The surface this antibody Fv covers on ThiS, a bacterial thiamine biosynthesis protein, is mostly strands and their adjoining loops, where charged side chains mix with hydrophobic ones. Each verdict on binding rests on the interface in a predicted structure, so structures and outcomes alike are computed, not measured.

Target sequence: MDNRRRIMNITLNGKEKEIAENTSVENLVNELKLKDTPIVAEISGKIIKPENYSSAILEEGNIVELIRFVGGG

Starting antibody: VH: EVQLQQSGPELVKPGASVKMSCKASGYTFTRHNMHWVKQKPGQGLEWIGFINTKNGNTKYNEKFKGKATLTSDKSSSTAYMELSSLTSKDSAVYYCARGNTAEVWGAYWGQGTTLTVSS VL: DVLMTQTPLSLPVSLGDQASISCRSSQSQLLSIVLNDLEWYLQKPGQSPKLLIYKVSNRLSGVPDRFSGSGSGTDFTLKISRVEAEDLGVYYCFQSHGSQHTFGGGTKLEIK

Predicted structure:
């Protein structure tokens, strides 16, 4: 039985990541265990606000940047 | 076995363009991005950009926008880089390198293509 | 712009010595999932670069355990506990940060 999942390839902070079709930014943030971390999410130059994570669906070839600024060290 | 076979050396005149190739084998070509890297003689490595081999999307280092154009051909499992308006500063070895989904960047490299730009 | 500074530029050693190579990033690598992407490569004469270390400290399969990587934030180190002839060449650190993919300037490990 051929039950292949549809797989997309994104670039996450400069490295490849395979994700399932219809993966949201929320799904990605949860998978990376960043749910409770203050971050800035950017997709191909566009900032995605946390309230929009669940509706922001990733697409093939998206360039995703997850950035956390920490104070002085 | 993953292999990246690059096209042979190029000797060109200033002002010309050149298109070099990187033929992939040993894996599904469309599952991995292809990156390109420049190394001038006796100098370090500079990242040029990548192409998503599935949909053709590209990302370039700003330094190389307008200089390099990345394309690929799924049917031949080949990635290409074209360099335009060549000057002596473009003389270098150029590598292709396959991306990797195992959280590494450059596990597989081609053997390099030497470009010499001379008058 | 991210800059990667390697020191020393040249490291002459005798076989069997310990070698230590430094890499300093102009930006912090403190994000838990994205700051562990510092890599080390070895390029031998006439060859393409070969990956040794990924995510700061993980050896690629087949890399001898005399190689170790460490560091965090902006400061990273590659150590070779007992240098062998096959270890000679130029070492590069590498990171991806935002839209920038940056190699260090290189450190040549050579026999003194």
């Amino acid at each position: 039985m051929d039950n292949r999942r549809r797989i997309m390839n994104i670039t996450l902070n400069g490295k490849e990541k395979e994700i399932a079709e219809n993966t949201s930014v929320e799904n990605l943030v949860n998978e990376l265990k960043l749910k409770d971390t203050p971050i800035v999410a950017e997709i191909s130059g566009k900032i995605i606000k946390p309230e929009n994570y669940s509706s922001a669906i990733l697409e093939e070839g998206n360039i995703v940047e997850l950035i956390r600024f920490v104070g002085g060290g | 076995e993953v292999q990246l076979q690059q096209s042979g050396p190029e000797l060109v005149k200033p002002g010309a363009s050149v298109k070099m190739s990187c033929k992939a084998s040993g894996y599904t070509f469309t599952r991995h991005n292809m990156h390109w890297v420049k190394q001038k003689p006796g100098q370090g490595l500079e990242w040029i950009g990548f192409i998503n081999t599935k949909n053709g999307n590209t990302k370039y280092n700003e330094k190389f926008k307008g200089k390099a154009t990345l394309t690929s051909d799924k049917s031949s499992s080949t990635a290409y880089m074209e360099l335009s308006s060549l000057t002596s500063k473009d003389s270098a070895v150029y590598y292709c390198a396959r991306g990797n989904t195992a959280e590494v960047w450059g596990a597989y490299w081609g053997q390099g293509t030497t470009l010499t730009v001379s008058s | 712009d991210v800059l990667m500074t390697q020191t020393p530029l040249s490291l002459p050693v005798s076989l069997g010595d310990q070698a230590s190579i430094s890499c300093r990033s102009s930006q912090s690598q403190l994000l838990s999932i994205v700051l562990n992407d510092l890599e080390w490569y070895l390029q031998k004469p006439g060859q393409s670069p070969k990956l040794l270390i990924y995510k700061v400290s993980n050896r690629l399969s087949g890399v001898p355990d005399r190689f170790s990587g460490s560091g965090s934030g902006t400061d990273f180190t590659l150590k070779i506990s007992r240098v062998e002839a096959e270890d000679l060449g130029v070492y590069y650190c590498f990171q991806s940060h935002g839209s920038q993919h940056t190699f260090g300037g290189g450190t040549k490990l050579e026999i003194k």

Numbering runs sequentially along each chain. Every variant is compared with its parent, the best design so far.

What happens when heavy-chain F50L joins light-chain V34F, D37N and E39T? The modelled interface deteriorates sharply, and no reliable pose emerges. In the parent, heavy-chain Phe50 rests on target Thr11 and Ile63, while light-chain Asp37 and Glu39 meet target Lys15, the glutamate through a salt bridge. Neutralizing both acids may be costly, but no substitution is isolated.

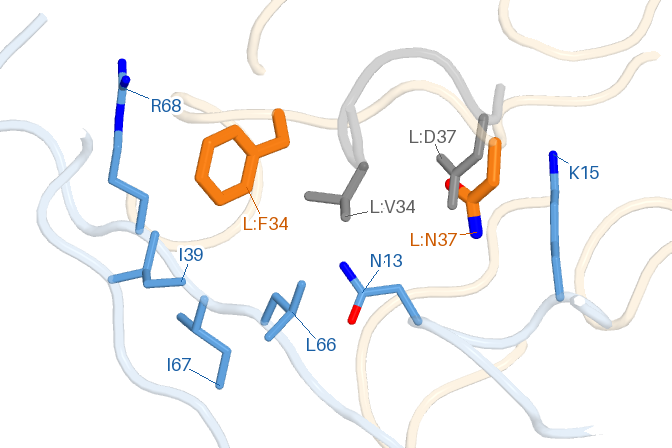
Light-chain V34F and D37N on the parent's pose near target Asn13, Lys15 and Leu66, with old side chains gray, new ones orange and target residues blue. These views use one predicted model apiece and draw its polar contacts as dashes; the text counts only contacts that most of the models share.

What does light-chain L30F do in CDR-L1? Predicted binding is essentially unchanged. Leucine only grazes target Arg68 and Val70, whereas the ring lies against Ile67 and Phe69. Light-chain Ile33 gains packing too, but light-chain Leu31 leaves target Ile67, so the changes may cancel. The parent stays.

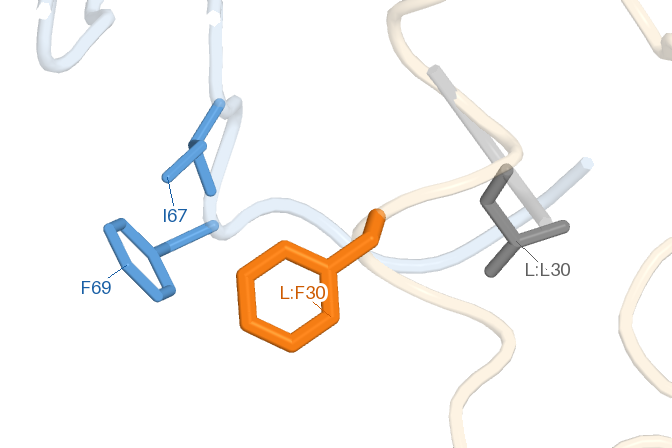
Light-chain L30F beside target Ile67 and Phe69, with the parent laid onto the new pose.

How do heavy-chain R31H and T101L fare with light-chain L30A and S99D? The predicted loss is large, with no dependable pose to inspect. In the parent, heavy-chain Arg31 forms a salt bridge with target Glu18, which heavy-chain Thr101 also touches. Light-chain Ser99 makes a backbone hydrogen bond to target Glu65, so an aspartate there might be repelled, though the cause remains open.

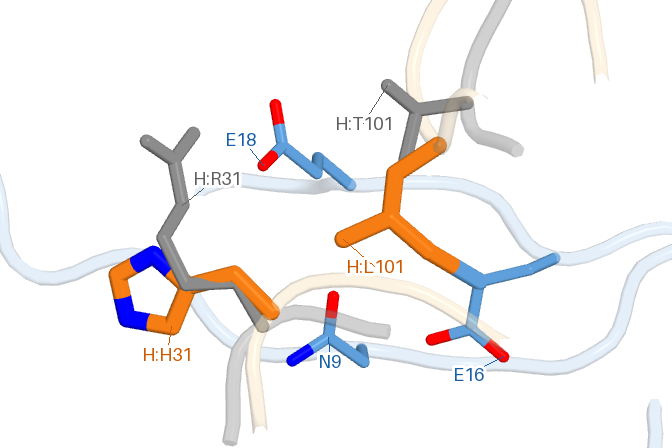
Heavy-chain T101L and R31H with target Asn9, Glu16 and Glu18.

And heavy-chain N52F, in CDR-H2? The modelled interface improves. Asparagine's hydrogen bond to target Glu60 gives way to a ring lying across Asn9, Glu60 and Gly61, and heavy-chain His32 adds packing on target Glu16. Even polar residues offer carbon surface, and covering it seems worth more here than the hydrogen bond. This variant becomes the parent.

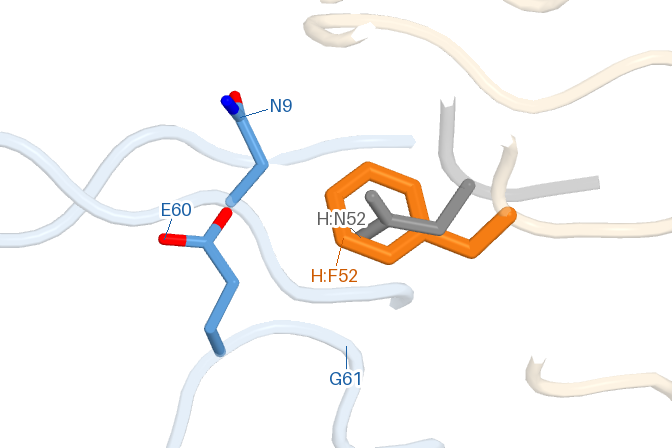
Heavy-chain N52F with target Asn9, Glu60 and Gly61.

What follows from heavy-chain A102Y and W105A with light-chain V34D? The combination is predicted to be advantageous. In CDR-H3, Ala102 only brushes target Glu16, but tyrosine nestles against Leu12, Lys15, Glu16 and Lys17 and hydrogen-bonds to the backbones of Leu12 and Glu16. Heavy-chain Ala105 and light-chain Asp34 make no lasting contact, the latter giving up valine's packing on target Leu34 and Leu66. Tyrosine is a plausible contributor, but the credit belongs to the set, and all three carry forward.

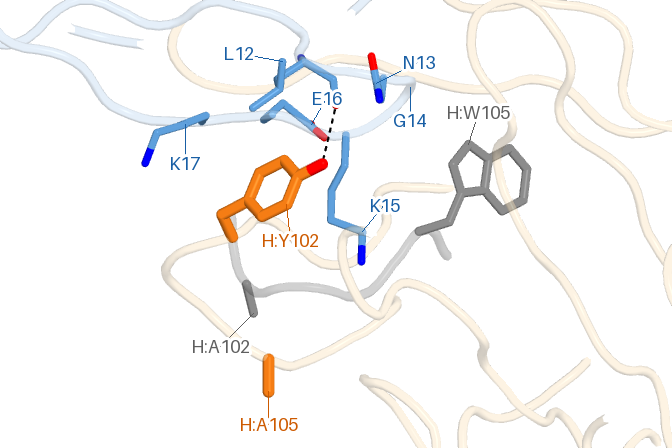
Heavy-chain A102Y and W105A beside the target stretch from Leu12 to Lys17.

What about heavy-chain K54Y, in CDR-H2? Predicted binding is greatly reduced. Tyrosine still touches target Glu60 but cannot reproduce lysine's salt bridge. Heavy-chain Phe50 and Phe52 also change partners, leaving target Ile63 and Glu60 respectively, which suggests that the ring unsettles its neighbours.

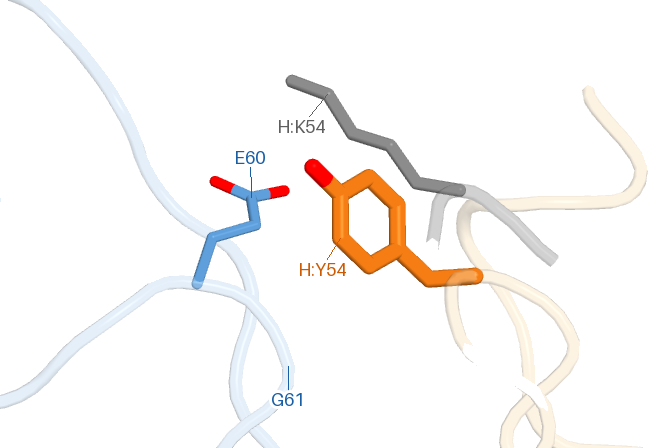
Heavy-chain K54Y with target Glu60 and Gly61.

Where do heavy-chain E103D and light-chain N58D and G98P lead? They are predicted to be tolerated, with no clear gain, so the parent stays. The shorter Asp103 loses packing on target Lys17, keeping both the backbone hydrogen bond to Glu18 and the like charge nearby. Light-chain Pro98 settles on target Asn13, Glu65 and Ile67, where glycine made little contact, while light-chain position 58 stays off the target.

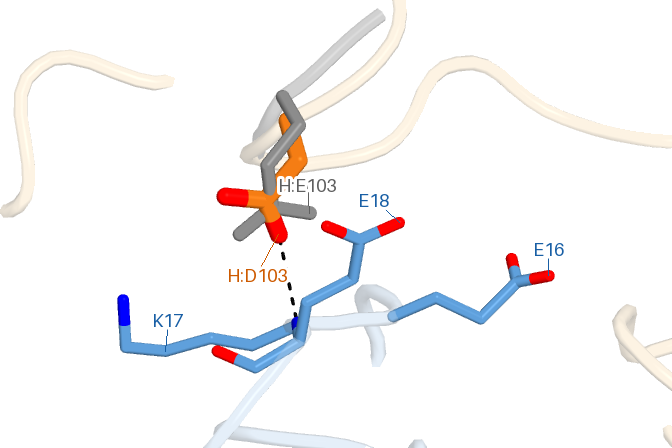
Heavy-chain E103D with target Glu16, Lys17 and Glu18.

What comes of heavy-chain R31I and T101V with light-chain L30I and S32D? This variant underperforms in silico, and its pose shifts. The substituted heavy-chain positions keep similar contacts, but light-chain Ile30 lacks the packing that leucine now has on target Ile67 and Phe69, and light-chain Asp32 finds no partner. Heavy-chain Tyr102 also loses its hydrogen bonds to the target backbone, which may explain the decline.

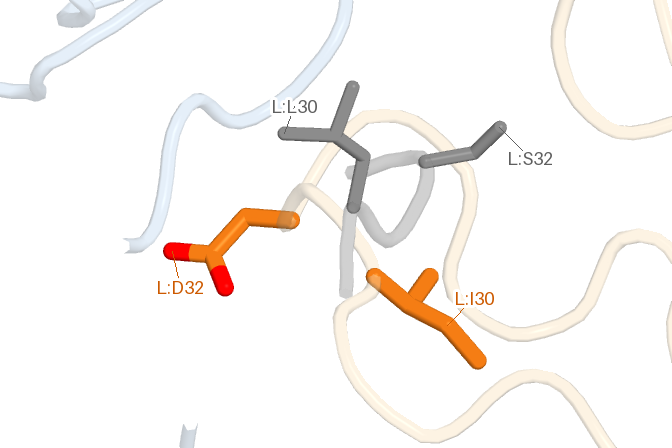
Light-chain L30I and S32D, with the parent laid onto the new pose and no target residue near enough to draw.

How does heavy-chain K54A compare? It brings a predicted loss. Alanine scarcely reaches target Glu60, giving up both the salt bridge and the packing. Taken with the tyrosine result, this suggests that a long, flexible, positive side chain suits the spot.

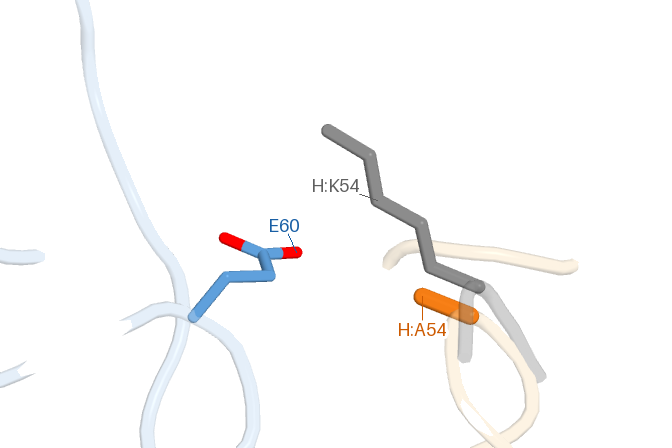
Heavy-chain K54A with target Glu60.

What is the effect of heavy-chain N57K and Y102H with light-chain I33G? The modelled interface deteriorates. Histidine preserves tyrosine's contacts, but heavy-chain Lys57 drops asparagine's hydrogen bond to the backbone of target Gly61. Light-chain Gly33 abandons isoleucine's packing on target Leu34, Ile39, Leu66, Ile67 and Arg68, along with a backbone hydrogen bond to Leu66. Uncovering that largely hydrophobic patch is a likely cost, though it is not tested alone.

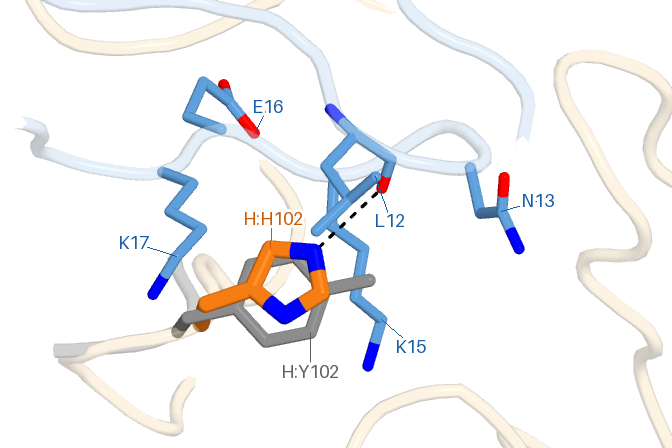
Heavy-chain Y102H with target Leu12, Lys15, Glu16 and Lys17.

And heavy-chain N33I alongside light-chain L31Q, G98P and H101N? Predicted binding is improved, and all four enter the parent. Heavy-chain Ile33 trades a hydrogen bond to target Thr11 for packing, and heavy-chain His32 regains its hold on target Glu16. Light-chain Pro98 again covers target Asn13, Glu65 and Ile67, while light-chain Gln31 and Asn101 retain hydrogen bonds to the backbones of target Arg68 and Gly14 respectively. The gain cannot be assigned to one substitution, and it comes despite heavy-chain Lys54 losing its salt bridge.

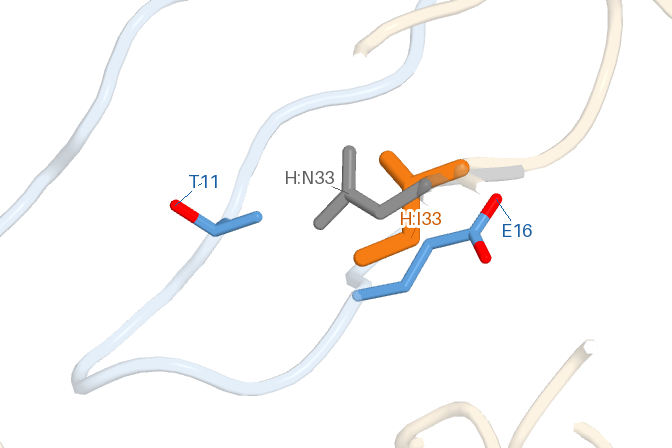
Heavy-chain N33I with target Thr11 and Glu16.

What does heavy-chain Y102G do? It is predicted to be damaging. Glycine keeps none of tyrosine's contacts, even the backbone hydrogen bond, and heavy-chain Thr101 and Glu103 let go of target Glu16 and Lys17 respectively. The ring appears both to cover the target and to steady CDR-H3.

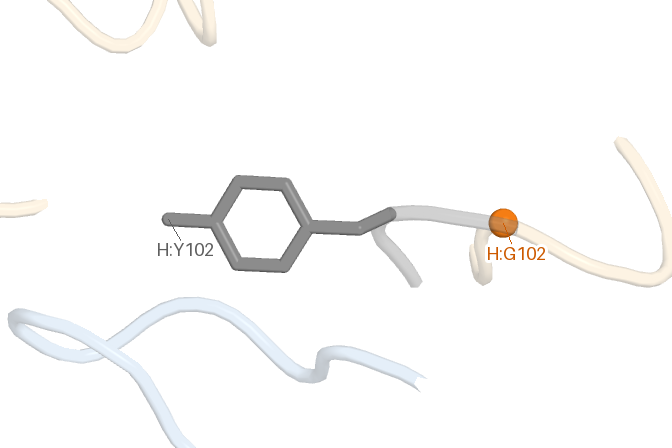
Heavy-chain Y102G, with the parent laid onto the new pose and no target residue near enough to draw.

What of heavy-chain G106L, further along CDR-H3? Predicted binding falls steeply. Neither residue makes steady contact with the target, yet heavy-chain Tyr102 comes away from target Leu12 and Lys15 as its neighbours find new contacts. The effect is probably indirect, with the loop's shape depending on glycine's small size or backbone freedom.

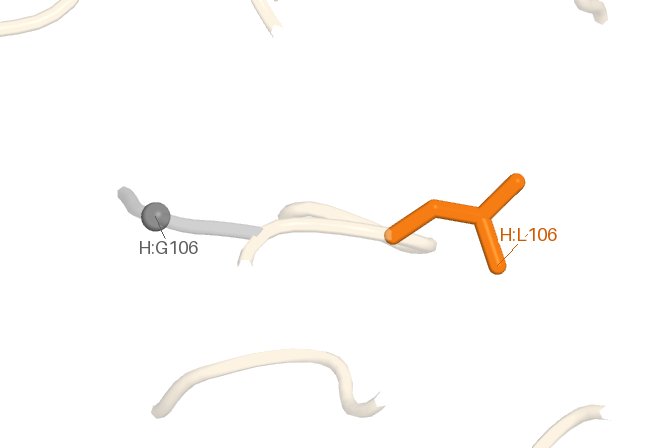
Heavy-chain G106L, with the parent laid onto the new pose and no target residue near enough to draw.

How does light-chain E39R fare in CDR-L1? The variant underperforms badly in silico. The salt bridge to target Lys15 disappears, light-chain Lys55 now sits near that same positive charge, and heavy-chain Tyr102 loses its grip on target Leu12 and Lys15. Charge repulsion is a reasonable explanation.

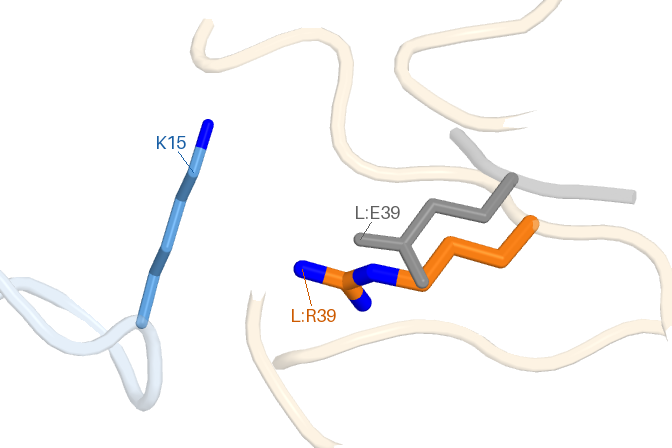
Light-chain E39R with target Lys15.

What happens when heavy-chain K54Y accompanies light-chain S96A and S99M? The predicted loss is severe, and no trustworthy pose forms. In the parent, heavy-chain Lys54 touches target Glu60, light-chain Ser96 touches target Gly14, and light-chain Ser99 has no stable contact. The earlier K54Y result makes tyrosine a suspect, but the serine substitutions may contribute.

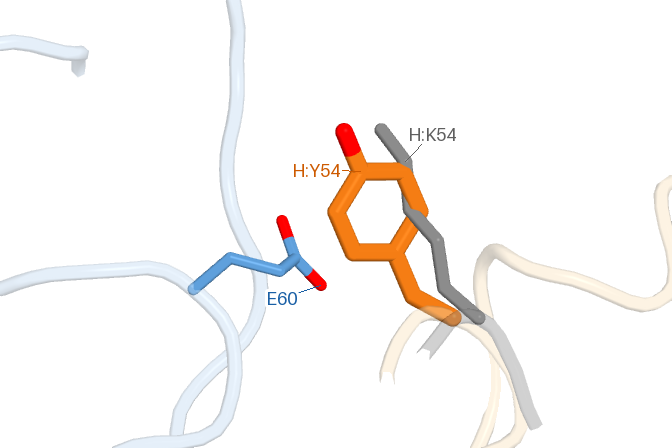
Heavy-chain K54Y on the parent's pose, beside target Glu60.

The best design therefore carries heavy-chain N33I, N52F, A102Y and W105A with light-chain L31Q, V34D, G98P and H101N. Its modelled interface is confidently predicted and far outperforms the starting one.

Final antibody: VH: EVQLQQSGPELVKPGASVKMSCKASGYTFTRHIMHWVKQKPGQGLEWIGFIFTKNGNTKYNEKFKGKATLTSDKSSSTAYMELSSLTSKDSAVYYCARGNTYEVAGAYWGQGTTLTVSS VL: DVLMTQTPLSLPVSLGDQASISCRSSQSQLQSIDLNDLEWYLQKPGQSPKLLIYKVSNRLSGVPDRFSGSGSGTDFTLKISRVEAEDLGVYYCFQSHPSQNTFGGGTKLEIK

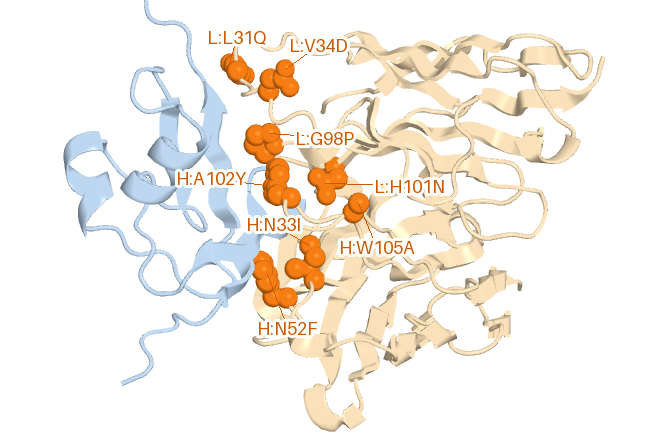
The final complex, with the target pale blue, the binder pale orange and side chains that differ from the start as orange spheres.

What, then, does this target want? The predictions favor aromatic rings at heavy-chain 52, over target Asn9 to Thr11 and Gly61, and at heavy-chain 102, against target Leu12 and Lys15 to Lys17. They favor an acid at light-chain 39 facing target Lys15, lysine at heavy-chain 54 beside target Glu60, and glycine at heavy-chain 106. With evidence only from combinations, they also support isoleucine at heavy-chain 33 on target Thr11, isoleucine at light-chain 33 on target Leu34 and Leu66, and proline at light-chain 98 on target Asn13, Glu65 and Ile67. They argue against positive charge opposite target Lys15, tyrosine or alanine at heavy-chain 54, and CDR-H3 substitutions that remove or dislodge the ring at 102.